# Fitting a nanobody to a CENP-V/GFA domain

How does a binder grip a surface that mixes acidic side chains with aromatic rings and cysteines? Carboxylates are costly to pull out of water without a polar partner, while rings and sulfur atoms reward close packing. This site, on a CENP-V/GFA domain-containing protein from Rhodobacterales, poses both problems.

Target sequence: MTQSPISGRCLCGACRFTLTGPPNWIGHCCCESCRRATASPYTTWIGQPNGTWKLTGPISTYASSPGRTRGFCTTCGTPMFYETHEAPEERHFYAALLNHPDEINPTEVYHKDEQLGWAHP

Starting nanobody: QVQLVESGGGLVQPRGSLRLSCAASGFTSNLYRMSWYRQAPGKEREMVSTIYPQTGRTNYSDSVKGRFTISRDNAKNTVYLHMNSLKPEDTAVYYCNALDLSESPWGQGTQVTVSS

Predicted starting complex, target first:
């Protein structure tokens, strides 16, 4: 309740977000979809309850499958969020985009069985 | 693959109580969210309650808030729905759902009937 808002931005700065309460969860995801969506060996999600985040700037979306949407900055292409109808109560933000990323310490790893052998979270 | 088995449904009188259980097995990944949904005849399936095992955070639909409680027994890989002050409009098939970021398996459902 007394925590300062956590904030982040895309590469070019045109898209910005704030998170104003504790997340439902934070974790590393090693699944193939997460790797392809970010061109990275894994990504770190923040599952943020609706009503506790704000996102501004030019967003484009991609419907990766029925009920699943990925948002990215129209200007620079930075992946900004992921949503699924299977978890309609939250939006998933990328922890790597935080302005102060060292203020979190996620340790949980999801889809560890899909982890690349040369890159470990 | 994850298998989810609901139990504990039945016939109950108005203002009564019931506890549903969902036993999960077959994990190959951590589950970061477990939920209860329900579907009454002729209606769409709707969320009832959700729990996030990592943080212990919970969420409830407005229609059950204050009457239902979701909880999890980490040692047994089991989630519960404690239902109090039951009403006829709570009559539905209740489904357990788990999410591991890519797959969202469902249980077979357990019937709850609140007599009017």
């Amino acid at each position: 309740m007394t925590q300062s808002p956590i904030s982040g931005r895309c590469l070019c700065g045109a898209c910005r977000f704030t998170l104003t309460g504790p997340p439902n969860w934070i974790g590393h995801c090693c699944c193939e979809s997460c790797r392809r969506a970010t061109a990275s060996p894994y990504t770190t999600w923040i599952g943020q309850p609706n009503g506790t985040w704000k996102l501004t700037g030019p967003i484009s979306t991609y419907a990766s499958s029925p009920g699943r949407t990925r948002g990215f900055c129209t200007t620079c292409g930075t992946p900004m969020f992921y949503e699924t109808h299977e978890a309609p109560e939250e939006r998933h933000f990328y922890a790597a985009l935080l302005n102060h990323p060292d203020e979190i310490n996620p340790t949980e790893v999801y889809h560890k069985d899909e982890q690349l052998g040369w890159a470990h979270p | 693959q994850v298998q989810l088995v609901e139990s504990g449904g039945g016939l109950v009188q108005p203002r009564g109580s019931l506890r549903l259980s969902c036993a999960a097995s077959g994990f190959t990944s951590n589950l970061y969210r477990m939920s209860w949904y329900r579907q009454a005849p002729g209606k769409e399936r709707e969320m009832v309650s959700t729990i996030y095992p990592q943080t212990g955070r919970t969420n409830y639909s407005d229609s059950v808030k204050g009457r239902f409680t979701i909880s999890r027994d980490n040692a047994k890989n089991t989630v519960y729905l404690h239902m109090n002050s039951l009403k006829p409009e709570d009559t539905a098939v209740y489904y357990c759902n788990a999410l591991d970021l890519s797959e969202s398996p469902w249980g077979q459902g357990t019937q709850v009937t609140v007599s009017s």

All structures and outcomes here come from computation, and none has been measured. Residues are numbered sequentially along each chain, without an antibody numbering scheme. Each variant is compared with the template, the best design so far. The first template is the starting nanobody, which has no reliably predicted position on the target.

## 1. What does S29D/T50Y do in CDR1 and CDR2?

Computed binding stays about level, and the template stands. The edits add a negative charge and a bulky ring, but neither design docks convincingly, so there are no contacts to compare.

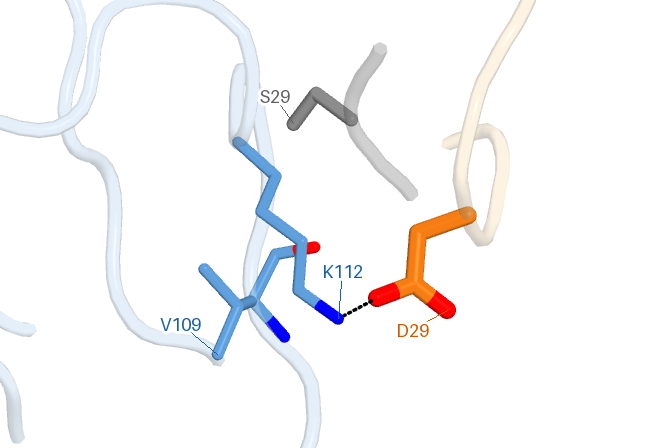
S29D near target Val109 and Lys112, with the old binder laid onto the new pose, the old side chain gray, the new one orange and target residues blue. In every panel, a dashed line is a polar contact in that particular model; the text counts only contacts that most of the models share.

## 2. How does T55Q fare in CDR2?

It is predicted to weaken binding and is dropped. Glutamine is longer and more flexible than threonine, but without a dependable pose the cause is unclear.

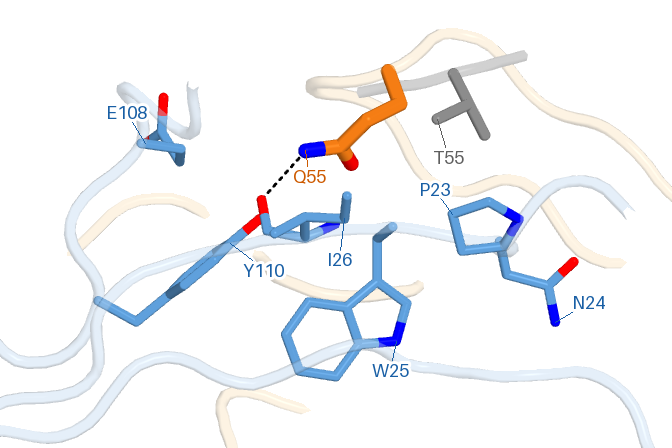
T55Q with target Asn24, Trp25 and Ile26.

## 3. What follows from Y52K in CDR2?

Computed binding goes down, so tyrosine stays. A positive charge might seem suited to an acidic site, yet trading the ring for lysine leaves the nanobody's placement unresolved.

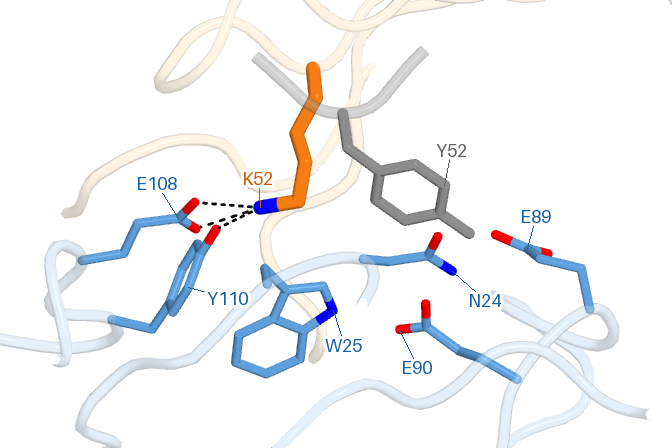
Y52K with target Trp25, Glu89 and Glu90.

## 4. What about Y32D/L101I, in CDR1 and CDR3?

The pair is predicted to weaken binding and is set aside. One edit swaps a ring for an acid, and the other moves a branch closer to the backbone. Docking remains uncertain, and neither can be singled out.

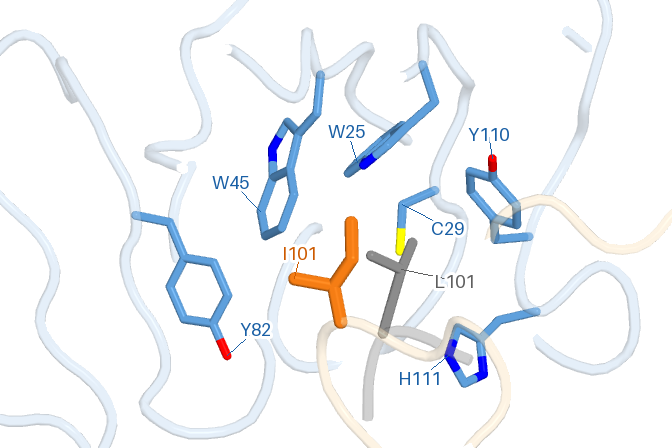
L101I with target Trp25, Trp45 and His111.

## 5. What happens with N30L/Y52V in CDR1 and CDR2?

Computed binding goes down, and the template is unchanged. Both edits replace hydrogen-bonding side chains with aliphatic ones, but no trustworthy interface emerges to explain the loss.

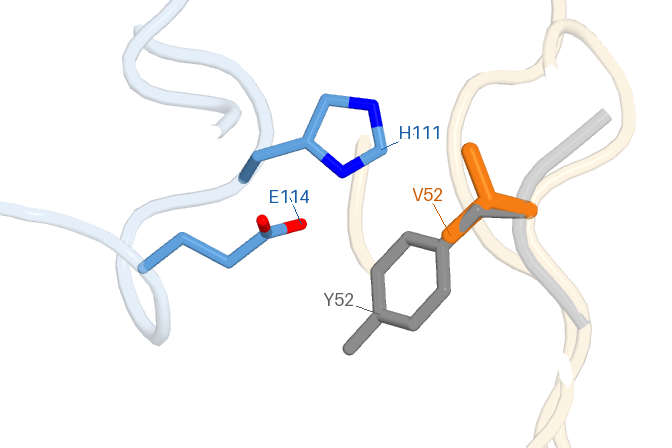
Y52V near target His111 and Glu114, with the old binder laid onto the new pose.

## 6. What does N30K/L99V do in CDR1 and CDR3?

It is predicted to strengthen binding greatly and becomes the template. A credible pose appears, with the binder's Lys30 against target Glu108 and Tyr110, and its Val99 against target Glu86. Lysine plausibly suits its neighbors, offering a positive charge near the acid and a hydrocarbon stem for the ring. The smaller valine may let CDR3 settle, though the edits' shares cannot be separated.

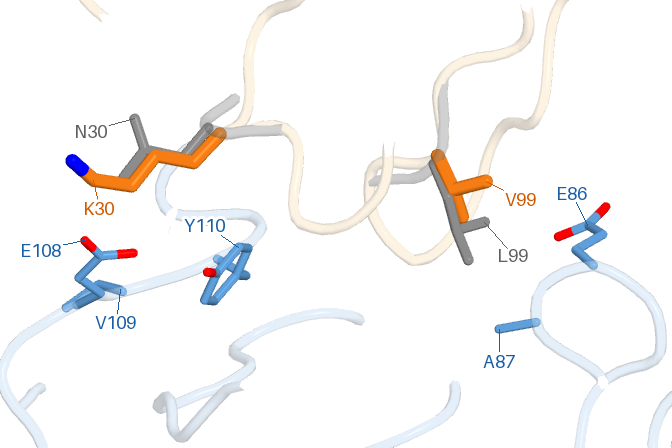
N30K/L99V with target Glu86, Glu108 and Tyr110.

## 7. How does D100T play out in CDR3?

Computed binding goes down sharply, and the edit is discarded. The binder's Asp100 makes a backbone hydrogen bond to target His111, whereas the threonine variant has no reliable pose. Threonine has the same backbone groups, so an effect on loop shape in this template is one possible cause.

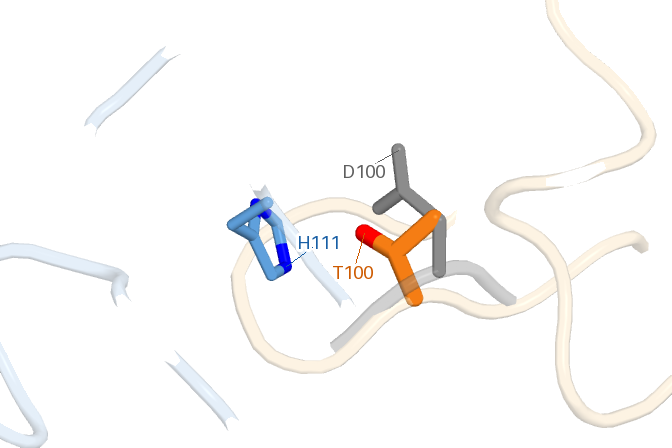
D100T with target His111.

## 8. What comes of L31P/D100M in CDR1 and CDR3?

The pair is predicted to strengthen binding, and both edits are carried forward. The binder's Pro31 only grazes target Tyr110, as leucine does. Its Met100 brushes target His111, giving up the backbone hydrogen bond.

Elsewhere, binder Lys30 gains a salt bridge to target Glu108, while binder Tyr32 leaves target Ala87 and binder Gln54 loses its hydrogen bond to Glu108. With so little direct contact, the edits may act indirectly, perhaps through proline stiffening CDR1.

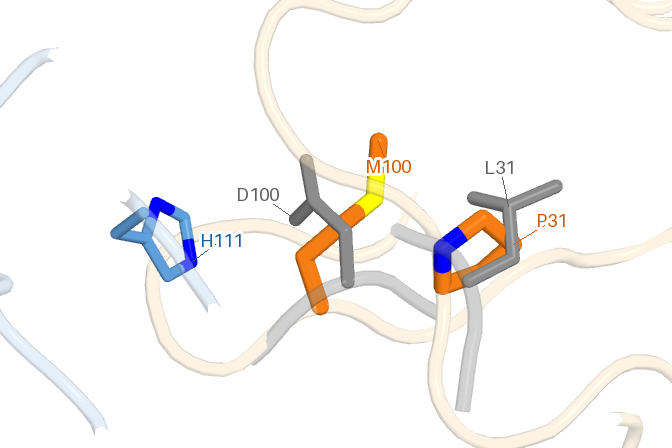
L31P/D100M with target His111.

## 9. What is the effect of Y52P in CDR2?

It is predicted to weaken binding severely and is not kept. The binder's Tyr52 lies against target Asn24, Trp25, Glu89 and Glu90, and hydrogen-bonds to both glutamates. With proline, the pose becomes unreliable. Proline removes the ring and hydroxyl and also constrains the backbone, which may distort CDR2.

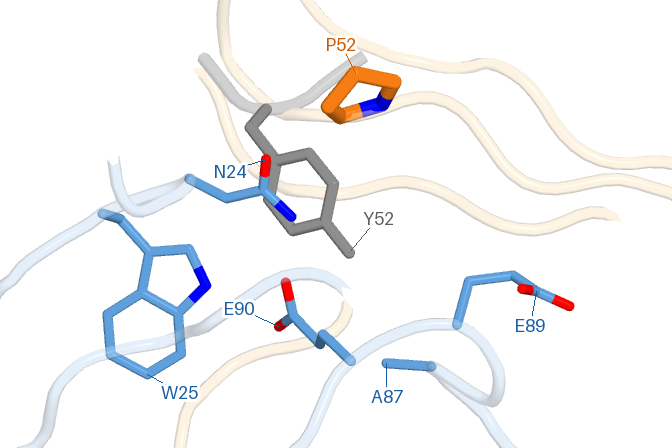
Y52P with target Asn24, Trp25, Glu89 and Glu90.

## 10. Where does L101M in CDR3 lead?

Computed binding goes up, and Met101 joins the template. The binder's leucine nestles among target Trp25, Cys29, Trp45 and His111, with a backbone hydrogen bond to His111. Methionine keeps all this and also reaches target Cys31, Cys34 and Tyr82. Its longer, unbranched chain and polarizable sulfur probably fit this aromatic, cysteine-lined pocket more fully.

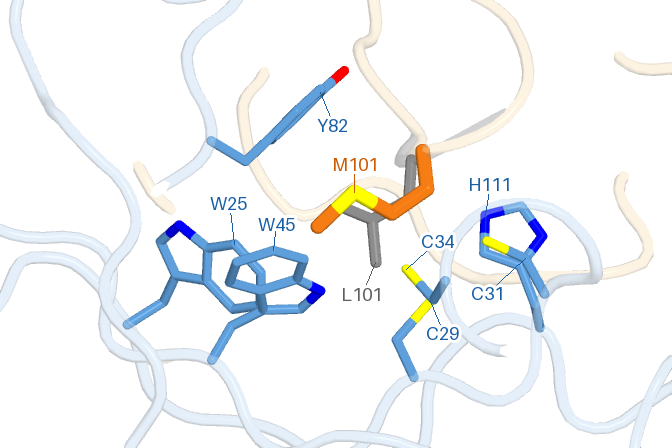
L101M with target Trp25, Cys29, Cys31, Cys34, Trp45, Tyr82 and His111.

## 11. How does K30A/T55G fare in CDR1 and CDR2?

Computed binding goes down steeply, so both edits are dropped. In the current template, binder Lys30 rests on target Tyr110, and binder Thr55 sits against target Asn24 and hydrogen-bonds to its backbone. Alanine and glycine strip away most of those side-chain atoms, and the variant no longer docks convincingly. Either loss could be responsible.

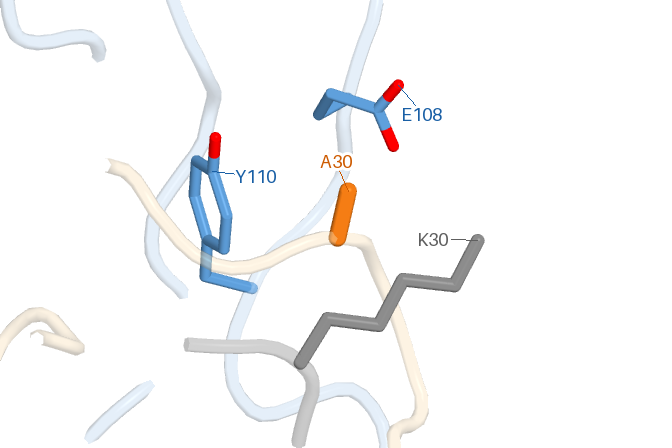
K30A with target Glu108 and Tyr110.

## 12. What does S102T do in CDR3?

Predicted binding is essentially unchanged, and serine stays. The binder's Ser102 skims target His111 and Glu114, while threonine, with its extra methyl, presses on His111. That gain may be offset as binder Tyr52 loses its hydrogen bond to target Glu90 and binder Met101 slips from target Cys31 and Cys34.

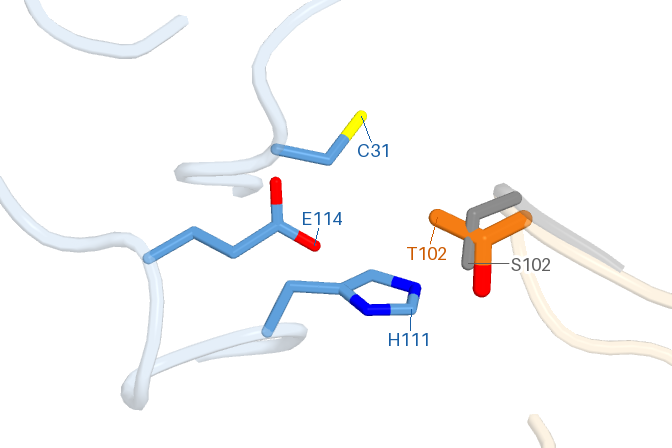
S102T with target Cys31, His111 and Glu114.

## 13. And Y52A/S102T, in CDR2 and CDR3?

Computed binding holds roughly steady, so the template remains. The binder's Ala52 touches only target Asn24, giving up tyrosine's packing on Trp25 and hydrogen bonds to Glu89 and Glu90. Meanwhile binder Thr102 meets target Cys31 and His111, and binder Tyr32 gains target His92.

Since S102T alone is also neutral, Tyr52 appears dispensable in this setting. The proline result may therefore owe more to backbone constraint than to the missing ring.

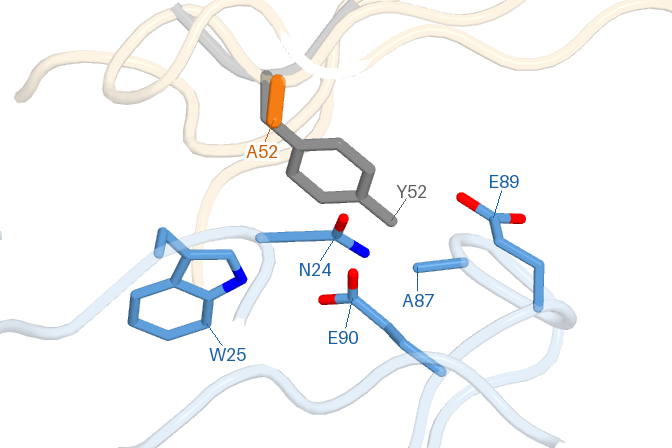
Y52A with target Asn24, Trp25, Glu89 and Glu90.

## 14. What happens with M100T in CDR3?

Computed binding hardly moves, and methionine is retained. Both side chains only brush target His111. Binder Lys30 gains contact with target Glu108, while binder Met101 loses target Cys31 and Cys34. Threonine here is costly in variant 7, so its effect seems to depend on the rest of the binder, which now includes Pro31 and Met101.

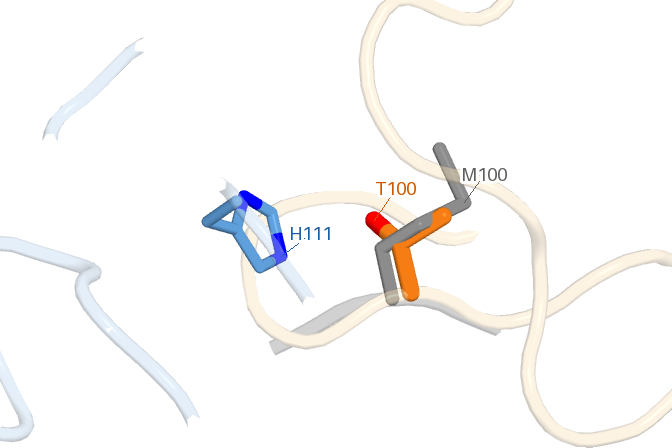
M100T with target His111.

## 15. What follows from Y32F/Y52E in CDR1 and CDR2?

The pair is predicted to weaken binding greatly and is rejected. The template's Tyr32 lies on target Trp25 and Tyr110, and its Tyr52 bonds to target Glu89 and Glu90. The variant has no dependable pose. Repulsion between the new glutamate and those acids is a likely cause, although losing the Tyr32 hydroxyl may contribute.

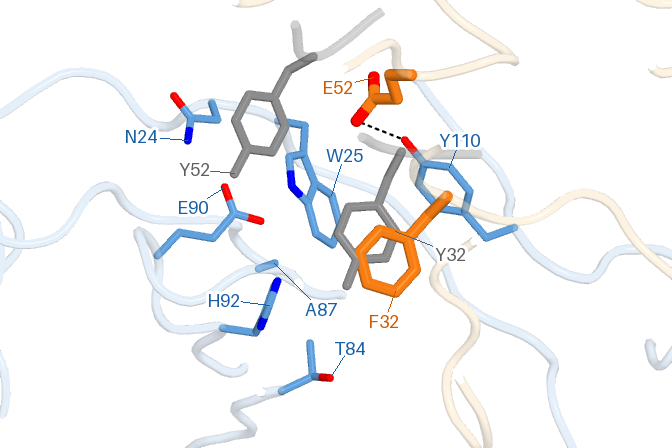
Y32F/Y52E with target Asn24, Trp25, Glu90 and Tyr110.

## 16. How does P31Q/T55L play out in CDR1 and CDR2?

Computed binding goes down a long way, and the template stays. The binder's Pro31 has only glancing contact with target Tyr110, while its Thr55 hydrogen-bonds to the backbone of target Asn24. After the edits, docking is uncertain. Leucine has no hydroxyl to offer and glutamine may loosen CDR1, but the effects cannot be told apart.

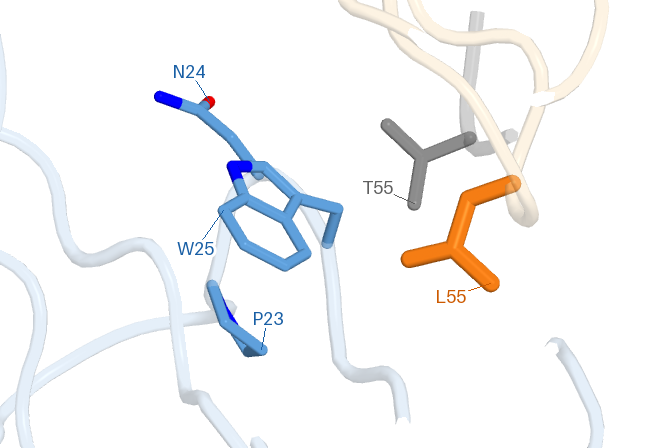
T55L with target Pro23, Asn24 and Trp25.

## 17. What does S29Y do in CDR1?

It is predicted to weaken binding, so serine is kept. The binder's Ser29 touches target His111 and hydrogen-bonds to its backbone. Tyrosine still touches His111 and adds packing and a hydrogen bond with target Asp113, but the backbone bond disappears, as does the one from binder Tyr52 to target Glu90. The larger side chain may nudge the nanobody out of its closer fit.

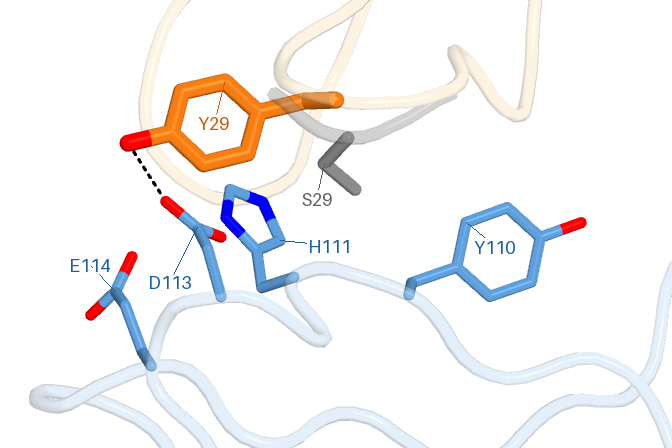
S29Y with target Tyr110, His111, Asp113 and Glu114.

## What does this target want from a binder?

The best design is variant 10, carrying N30K/L31P/L99V/D100M/L101M. Its predicted binding is far stronger than the start's, and its modelled interface is moderately confident.

Final nanobody: QVQLVESGGGLVQPRGSLRLSCAASGFTSKPYRMSWYRQAPGKEREMVSTIYPQTGRTNYSDSVKGRFTISRDNAKNTVYLHMNSLKPEDTAVYYCNAVMMSESPWGQGTQVTVSS

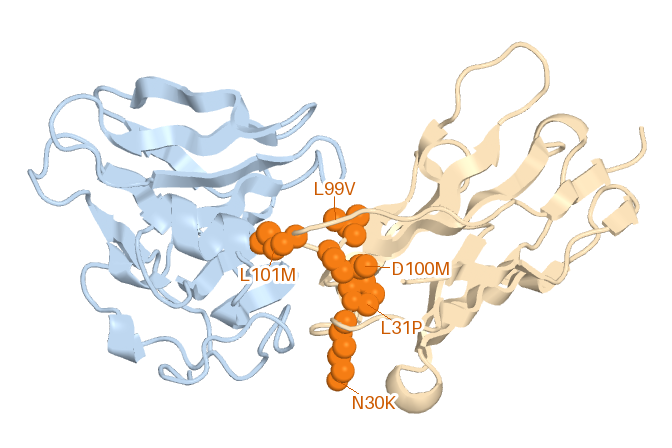
The whole final complex, with the target pale blue, the binder pale orange and side chains that differ from the start as orange spheres.

The predictions favor a long, flexible hydrophobic side chain at binder position 101, in the pocket around target Trp25, Cys29, Trp45 and Tyr82. Methionine there is the only improvement traced to a single edit. Lys30 against target Tyr110, Val99 against target Glu86, and Pro31 with Met100 are favored as pairs.

Around that pocket, the models favor small hydroxyl-bearing residues at binder positions 29 and 55, bonding to the target backbone at His111 and Asn24. Binder Tyr32 covers target Trp25 and Tyr110. Binder Arg33 forms a salt bridge with target Glu89, and binder Gln54 and Arg57 add hydrogen bonds, though these last three positions are never varied.

Binder position 52 accepts tyrosine or, alongside Thr102, alanine, and positions 100 and 102 tolerate threonine in the final design. The predictions argue against proline or lysine at 52, probably an acid there too, a bulky ring at 29, and replacing Thr55.